# Swapping side chains on a nanobody against a Nonomuraea STAS domain

The target, a STAS domain-containing protein from Nonomuraea (possibly one domain of it): MLRVTVRRDRSAVVVALKGELDLHTQPLAEDAFAQVLTETAPHPSGVIADLSELTFCDSTGLSALISARHRLAADGRPLVLAGVHDRVTQVLSLTGLDRVFGCYATVAEAASALDQDG

The starting nanobody: DVQLVESGGGLVQPGGSLRLSCAYSGSTSSIKIIDWYRQAPGKERELVAGIINYANSYADSTNYADSVKGRFTISRDSAKNTVYLQMNSLKPEDTAVYYCNALVIRGDRASLYWGQGTQVTVSS

Co-folded model of the target and the binder:
């Protein structure tokens, strides 16, 4: 089961993923990121995927995050990860994805980083 | 590209064992994760076990679905470009087509590759 919420945090959009991101739930995440791409104004400084309550992520879930990053980048919007914890941290490090995504301990830190780059 | 071929499926009695193989070939240096999934008749495909393939590690990182923990073991033999799924204490509910899947990461892009599957049937 996956719950996805989308909210604005001043200049950034936060997509929070709670539960399991896998073959069956990835469409929920993809829909949320697609919704961000269709918003007209104000244009966000970036998108934060809040993974703090993500308890599981398989290869299809990682693929969905990478694909979302690529599409957002093509629209001029960075995608960063926040709230990465022990198990998700290990997967990102071992796959090398921590060098692909900007990773932050908290949403607040991610939002600050997006503002300074902005 | 990457090609995956599963083998080792068959008919076994409850309580029996099988060892599945996933042979991978092609541009294999960018494979980051190899997973086993299964799909039982009338059900959706589900994750069974996964193994992260990383350089300079003395130990693989593995994970398992709760329904198979303690009974199934995923392992790899890099010299043979093969990932194994050792399945012990098999139950009728383990009956499914088993698929191997590879996540390949090159720069900022990901690709998923699937094998064609191997049938496992657990029946008396």
């Amino acid at each position: 089961m996956l719950r996805v919420t989308v909210r604005r945090d001043r200049s950034a959009v936060v997509v929070a993923l709670k539960g399991e991101l896998d073959l069956h739930t990835q469409p929920l995440a993809e829909d949320a990121f697609a919704q961000v791409l269709t918003e007209t104004a104000p244009h966000p400084s970036g998108v934060i995927a809040d993974l703090s309550e993500l308890t599981f992520c398989d290869s299809t879930g990682l693929s969905a995050l990478i694909s979302a990053r690529h599409r957002l980048a093509a629209d001029g919007r960075p995608l960063v990860l926040a709230g990465v914890h022990d198990r998700v941290t290990q997967v990102l490090s071992l796959t090398g994805l921590d060098r692909v995504f900007g990773c932050y301990a908290t949403v607040a830190e991610a939002a600050s980083a997006l503002d300074q780059d902005g | 590209d990457v090609q995956l071929v599963e083998s080792g499926g068959g008919l076994v009695q409850p309580g029996g064992s099988l060892r599945l193989s996933c042979a991978y070939s092609g541009s294999t240096s960018s494979i980051k994760i190899i997973d086993w999934y299964r799909q039982a008749p009338g059900k959706e495909r589900e994750l069974v076990a996964g193994i992260i393939n990383y350089a300079n590690s003395y130990a693989d990182s593995t994970n398992y679905a709760d329904s198979v923990k303690g009974r199934f073991t995923i392992s790899r033999d890099s010299a043979k470009n093969t990932v194994y799924l050792q399945m012990n204490s098999l139950k009728p509910e383990d009956t499914a087509v088993y698929y191997c899947n590879a996540l390949v990461i090159r720069g900022d892009r990901a690709s998923l590759y699937w094998g064609q599957g191997t049938q496992v049937t657990v029946s008396s």

Residues are numbered sequentially along each chain, not by an antibody scheme. All structures and binding effects here come from computation rather than experiment.

The site is largely helical. One stretch of the target, Ser59 to His70, mostly faces the nanobody's CDR3, while a greasy patch around Val91, Leu94 and Thr95 meets CDR1 and CDR2. The target's loop residues Leu23, His24, Phe56 and Asp58 lie against the nanobody's framework. Swaps always refer to the nanobody, and each variant is built on and compared with the best design so far.

## Ile52→Val + Tyr54→Gly + Arg109→Leu

This variant ranks higher than the start. In CDR2, Val52 keeps the target's Leu94 but lets go of Val91, and Gly54 gives up the tyrosine's contact with Leu94. In CDR3, Leu109 still rests on the target's His70, without arginine's hydrogen bond. Since contacts are only lost, they do not explain the gain. All three swaps are carried forward.

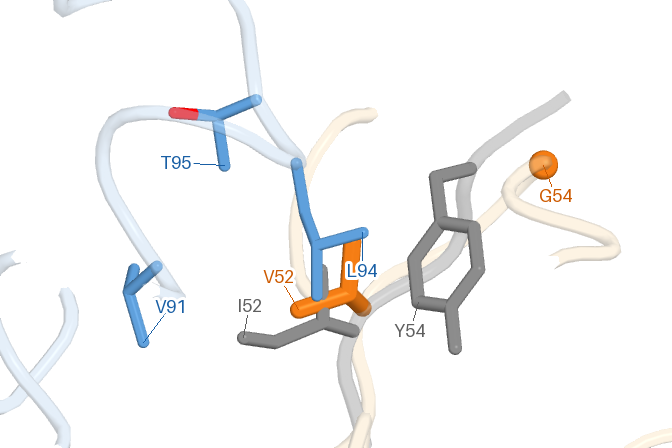
Ile52→Val and Tyr54→Gly beside the target's Val91, Leu94 and Thr95, with old side chains gray, new ones orange and target residues blue. Throughout, dashed lines are the polar contacts of just the one model drawn; the text counts only contacts that most of the models share.

## Ile33→Ser + Ile105→Pro

By the model, this pair is far less likely to bind, and no reliable pose emerges. Ile33 in CDR1 had covered the target's Ser59 and Thr95, and Ile105 in CDR3 had lain against Ile66 and Leu97. Serine offers little nonpolar surface and proline constrains the backbone, so either could be responsible.

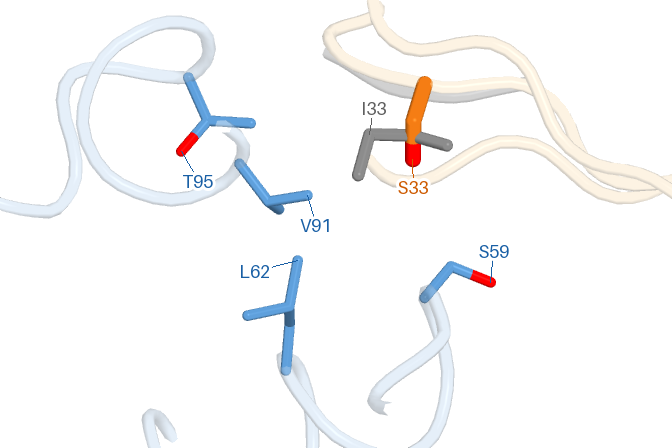
Ile33→Ser near the target's Ser59, Leu62, Val91 and Thr95.

## Asp35→Val + Leu109→Met

The variant ranks lower. Asp35 in CDR1 hydrogen-bonds to the target's Ser59, whereas valine has no polar group and only grazes it. Met109 sits on the target's His70 as leucine did, which makes the missing hydrogen bond the likelier cause.

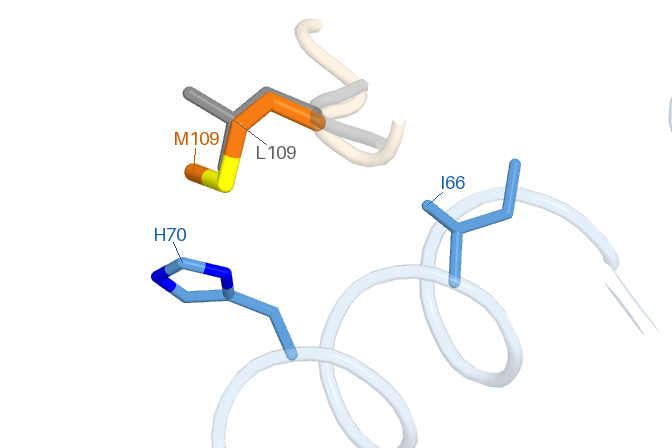
Leu109→Met beside the target's Ile66 and His70.

## Ala110→Pro + Leu112→His

These CDR3 swaps make the nanobody more likely to bind, by the model. Pro110 keeps alanine's contacts with the target's Ser63 and Ile66 and adds Ser67. His112 covers the target's Ser59, Thr60 and Ser63 as leucine did, and also hydrogen-bonds to Ser63.

Histidine plausibly suits this hydroxyl-rich surface, and proline may steady the loop, though neither is tested alone. The gain comes despite Asn101 losing its hydrogen bond to the target's Ser59 and Leu103 slipping off Leu62. Both swaps join the best design so far.

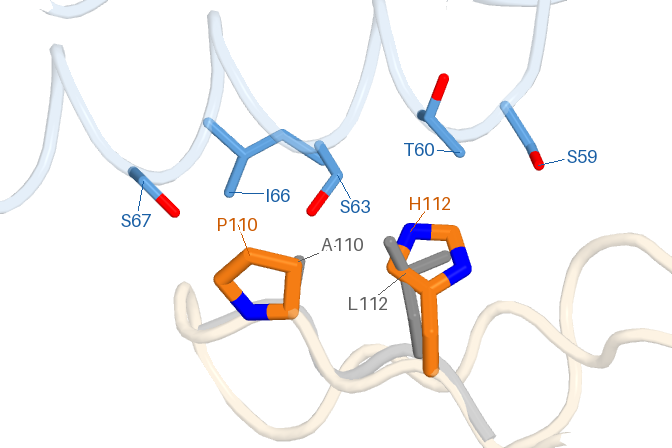
Leu112→His and Ala110→Pro along the target's Ser59, Thr60, Ser63, Ile66 and Ser67.

## Ala59→Gly + Asn101→Gly + Ile105→Leu

This combination ranks far lower. The nanobody's Ala59 (CDR2) and Asn101 (CDR3) only brushed the target's Leu94 and Ser59, respectively, and the glycines hold no lasting contact. Leu105 still meets the target's Ile66 and Leu97. Elsewhere, His112 leaves the target's Ser63 and hydrogen-bonds to Ser59. These shifts seem modest for such a drop, and the glycines may also loosen the loops.

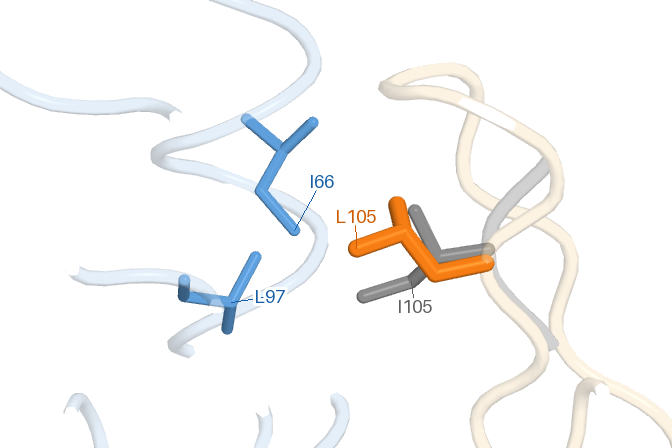
Ile105→Leu against the target's Ile66 and Leu97.

## Ile33→Leu + Leu109→Val

The model finds this variant less likely to bind. Leu33 meets the target's Leu62 and Val91 in place of Ser59 and Thr95, while Val109 stays on His70. Leucine and isoleucine are equal in size but branch differently, so shape may matter at 33 as well as greasiness.

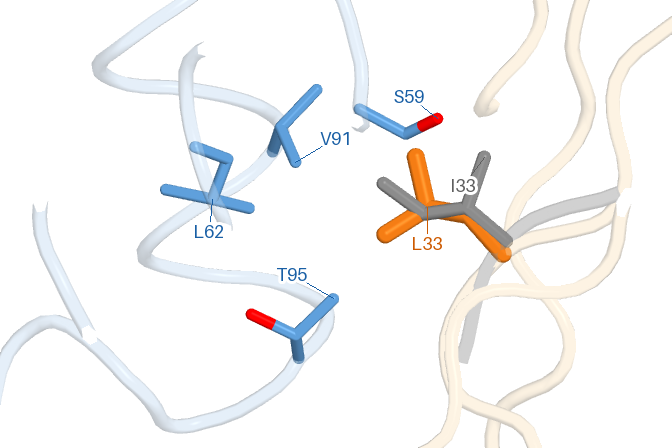
Ile33→Leu among the target's Ser59, Leu62, Val91 and Thr95.

## Asp108→Gln + Leu109→Tyr + His112→Tyr

The ranking falls sharply, and the model cannot place the nanobody with confidence. Asp108 in CDR3 had formed a salt bridge with the target's Arg69 and a hydrogen bond with His70. Neutral glutamine cannot supply that charge, and tyrosines at 109 and 112 may crowd the target's helix.

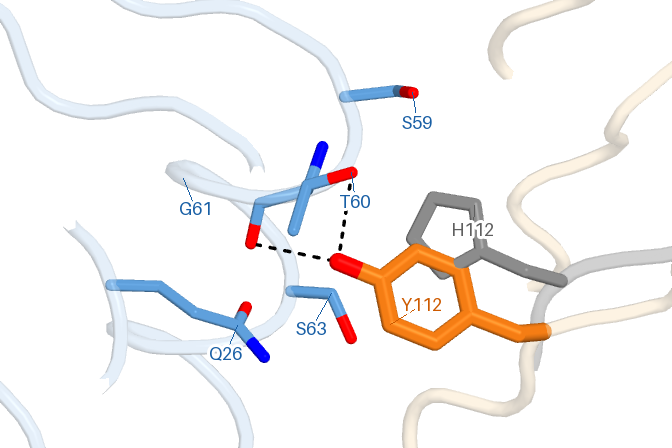
His112→Tyr near the target's Gln26, Ser59, Thr60, Gly61 and Ser63.

## Leu103→Asn + Leu109→Ile

This pair also ranks far lower, without a dependable pose. Leu103 in CDR3 had rested on the target's Ser59, and Leu109 on His70. Isoleucine is the milder change, so suspicion falls on polar asparagine replacing a nonpolar side chain at 103.

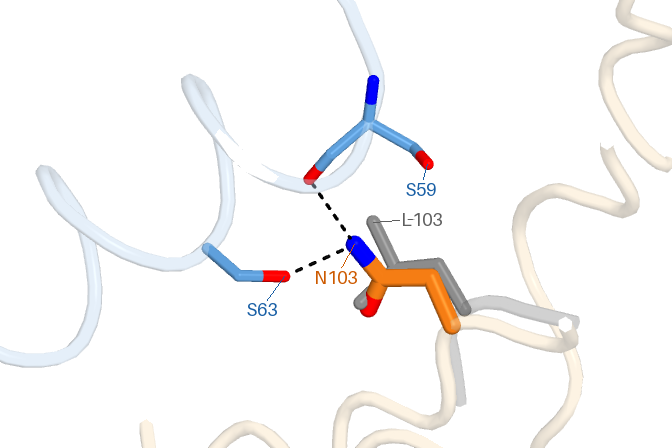
Leu103→Asn beside the target's Ser59 and Ser63.

## Asp35→His + Ala59→Tyr + His112→Asn

Binding becomes much less likely, by the model, and the pose is uncertain. The swaps replace both Asp35, which bonded to the target's Ser59, and His112, which bonded to Ser63. Asparagine can hydrogen-bond but lacks histidine's ring for packing. The nanobody's Tyr59 also adds bulk where alanine skimmed the target's Leu94.

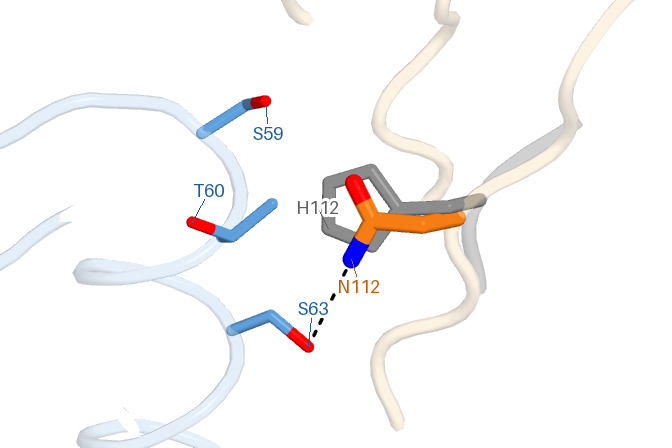
His112→Asn beside the target's Ser59, Thr60 and Ser63.

## Asp35→Glu + Leu103→Asn + Pro110→Arg

This variant ranks far lower and yields no trustworthy pose. Glu35 keeps the charge, but its extra length may spoil the bond to the target's Ser59. Arg110 puts a long, charged chain where proline fitted against the target's Ser63, Ile66 and Ser67. Asn103 appears in a second steep drop, again with other swaps.

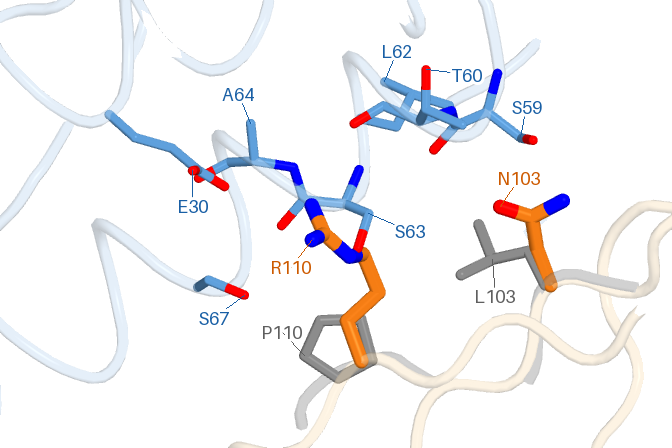
Pro110→Arg and Leu103→Asn, overlaid on the earlier design's pose, near the target's Ser59, Ser63, Ala64 and Ser67.

## Tyr58→Gly + Pro110→Ala

The variant is less likely to bind, by the model. Ala110 keeps the target's Ser63 and Ile66 but loses Ser67, and a few other contacts come and go. This fits a useful role for proline. However, CDR2 position 58, which has no steady target contact as either residue, could matter through loop shape.

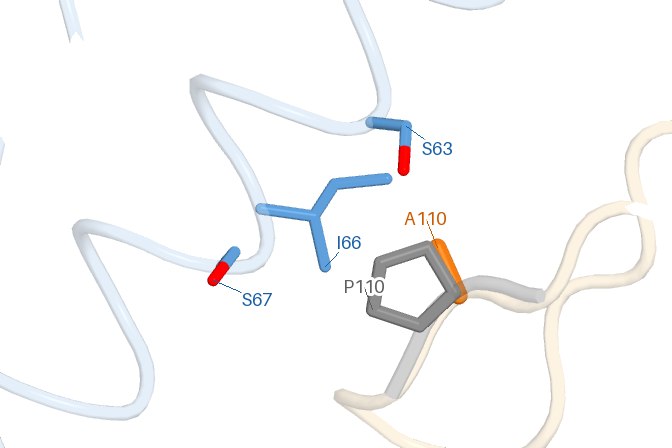
Pro110→Ala beside the target's Ser63, Ile66 and Ser67.

## Val52→Thr + Asp108→Tyr + Leu109→His

These swaps lower the ranking. Thr52 still touches the target's Leu94, and His109 still touches His70. Tyr108 instead lies against the target's Val100, giving up aspartate's salt bridge to Arg69 and hydrogen bond to His70. The new packing probably does not repay those losses.

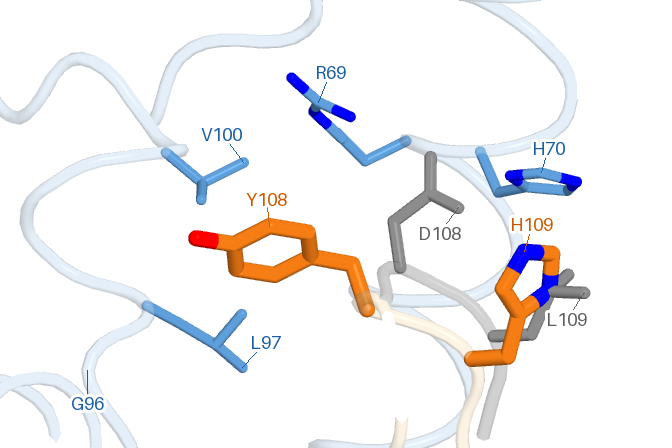
Asp108→Tyr and Leu109→His near the target's Arg69, His70, Leu97 and Val100.

## Leu103→His + His112→Ser

The model rates this pair far less likely to bind and settles on no clear pose. Both original side chains lay on the target's Ser59, with His112 also covering Thr60 and Ser63. Serine is probably too short to span that surface, and histidine again puts a polar group at 103.

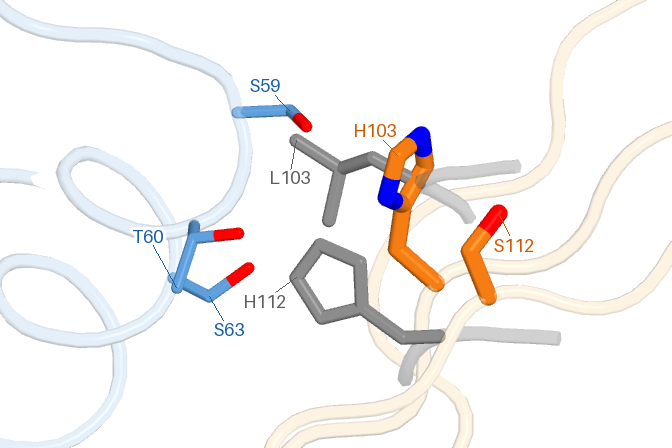
His112→Ser and Leu103→His by the target's Ser59, Thr60 and Ser63.

## Asn101→Tyr + Ile105→Met

This variant ranks far lower. Tyr101 gains packing against the target's Ser59 and Thr60, but Leu103 moves from Ser59 to Ser63, perhaps displaced by the ring. Met105 keeps the target's Ile66 and loses Leu97. Added contact in one place may cost the fit in another.

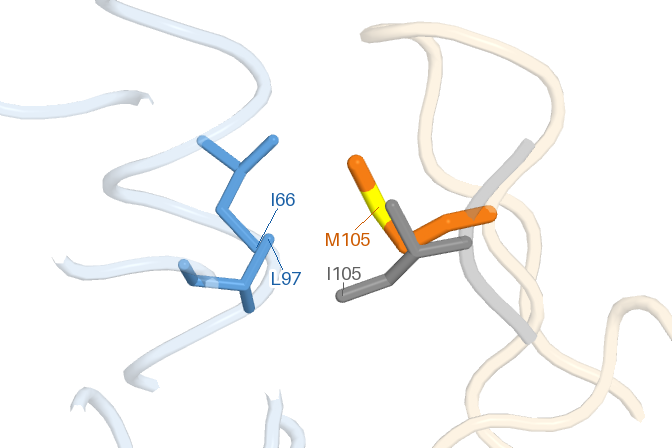
Ile105→Met beside the target's Ile66 and Leu97.

## Ile33→Gln + Val52→Trp

Here the nanobody is much less likely to bind, by the model. Gln33 keeps the target's Ser59 but loses Thr95, while Trp52 spreads across Val91, Leu94 and Thr95. Elsewhere, Leu47 and Asp108 lose packing against the target's Asp58 and His70, respectively. The large ring may shift the nanobody, or polar glutamine may fit poorly.

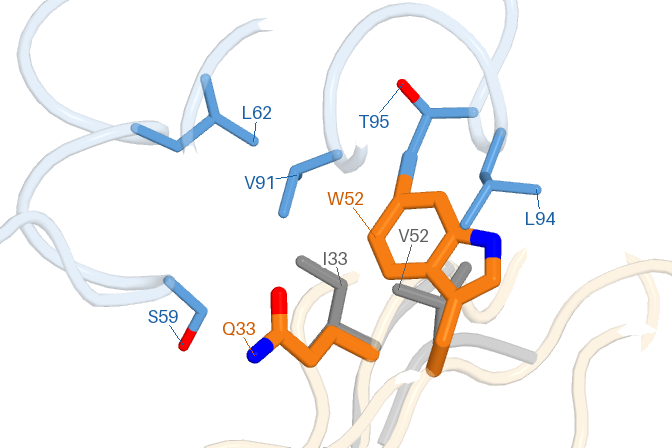
Val52→Trp and Ile33→Gln near the target's Ser59, Val91, Leu94 and Thr95.

## The resulting design

The best design overall carries Ile52→Val + Tyr54→Gly + Arg109→Leu + Ala110→Pro + Leu112→His. It ranks far higher than the start, and its predicted interface is moderately confident.

Its sequence: DVQLVESGGGLVQPGGSLRLSCAYSGSTSSIKIIDWYRQAPGKERELVAGIVNGANSYADSTNYADSVKGRFTISRDSAKNTVYLQMNSLKPEDTAVYYCNALVIRGDLPSHYWGQGTQVTVSS

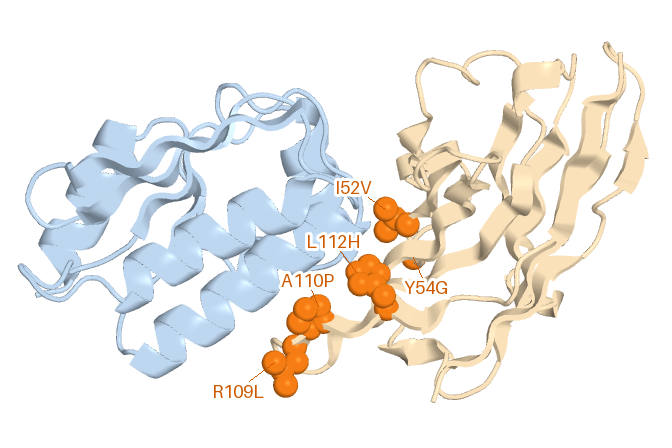
The whole complex, with the target pale blue, the nanobody pale orange and side chains that differ from the start as orange spheres.

## What this target wants

Because every variant combines swaps, preferences at single positions are inferences. Along the target's Ser59 to His70 helix, the predictions favor a CDR3 with nonpolar Leu103, Ile105 and Leu109, compact Pro110, His112 bonding to the target's Ser63, and acidic Asp108 opposite its Arg69. In CDR1 they favor Ile33 against the target's Ser59 and Thr95, and Asp35 bonding to Ser59. In CDR2, a small nonpolar Val52 suffices against the target's Leu94.

The framework also carries the interface, though it is never varied. Tyr37, Glu44, Arg45 and Leu47 hold the target's loops, while Ser61, Thr62 and Asn63 meet its Gln90 and Arg87.

The predictions disfavor variants that put polar residues at 33 or 103, remove the charge at 108, replace Asp35, Ile105 or His112, or add bulk at 52, 101 or 110.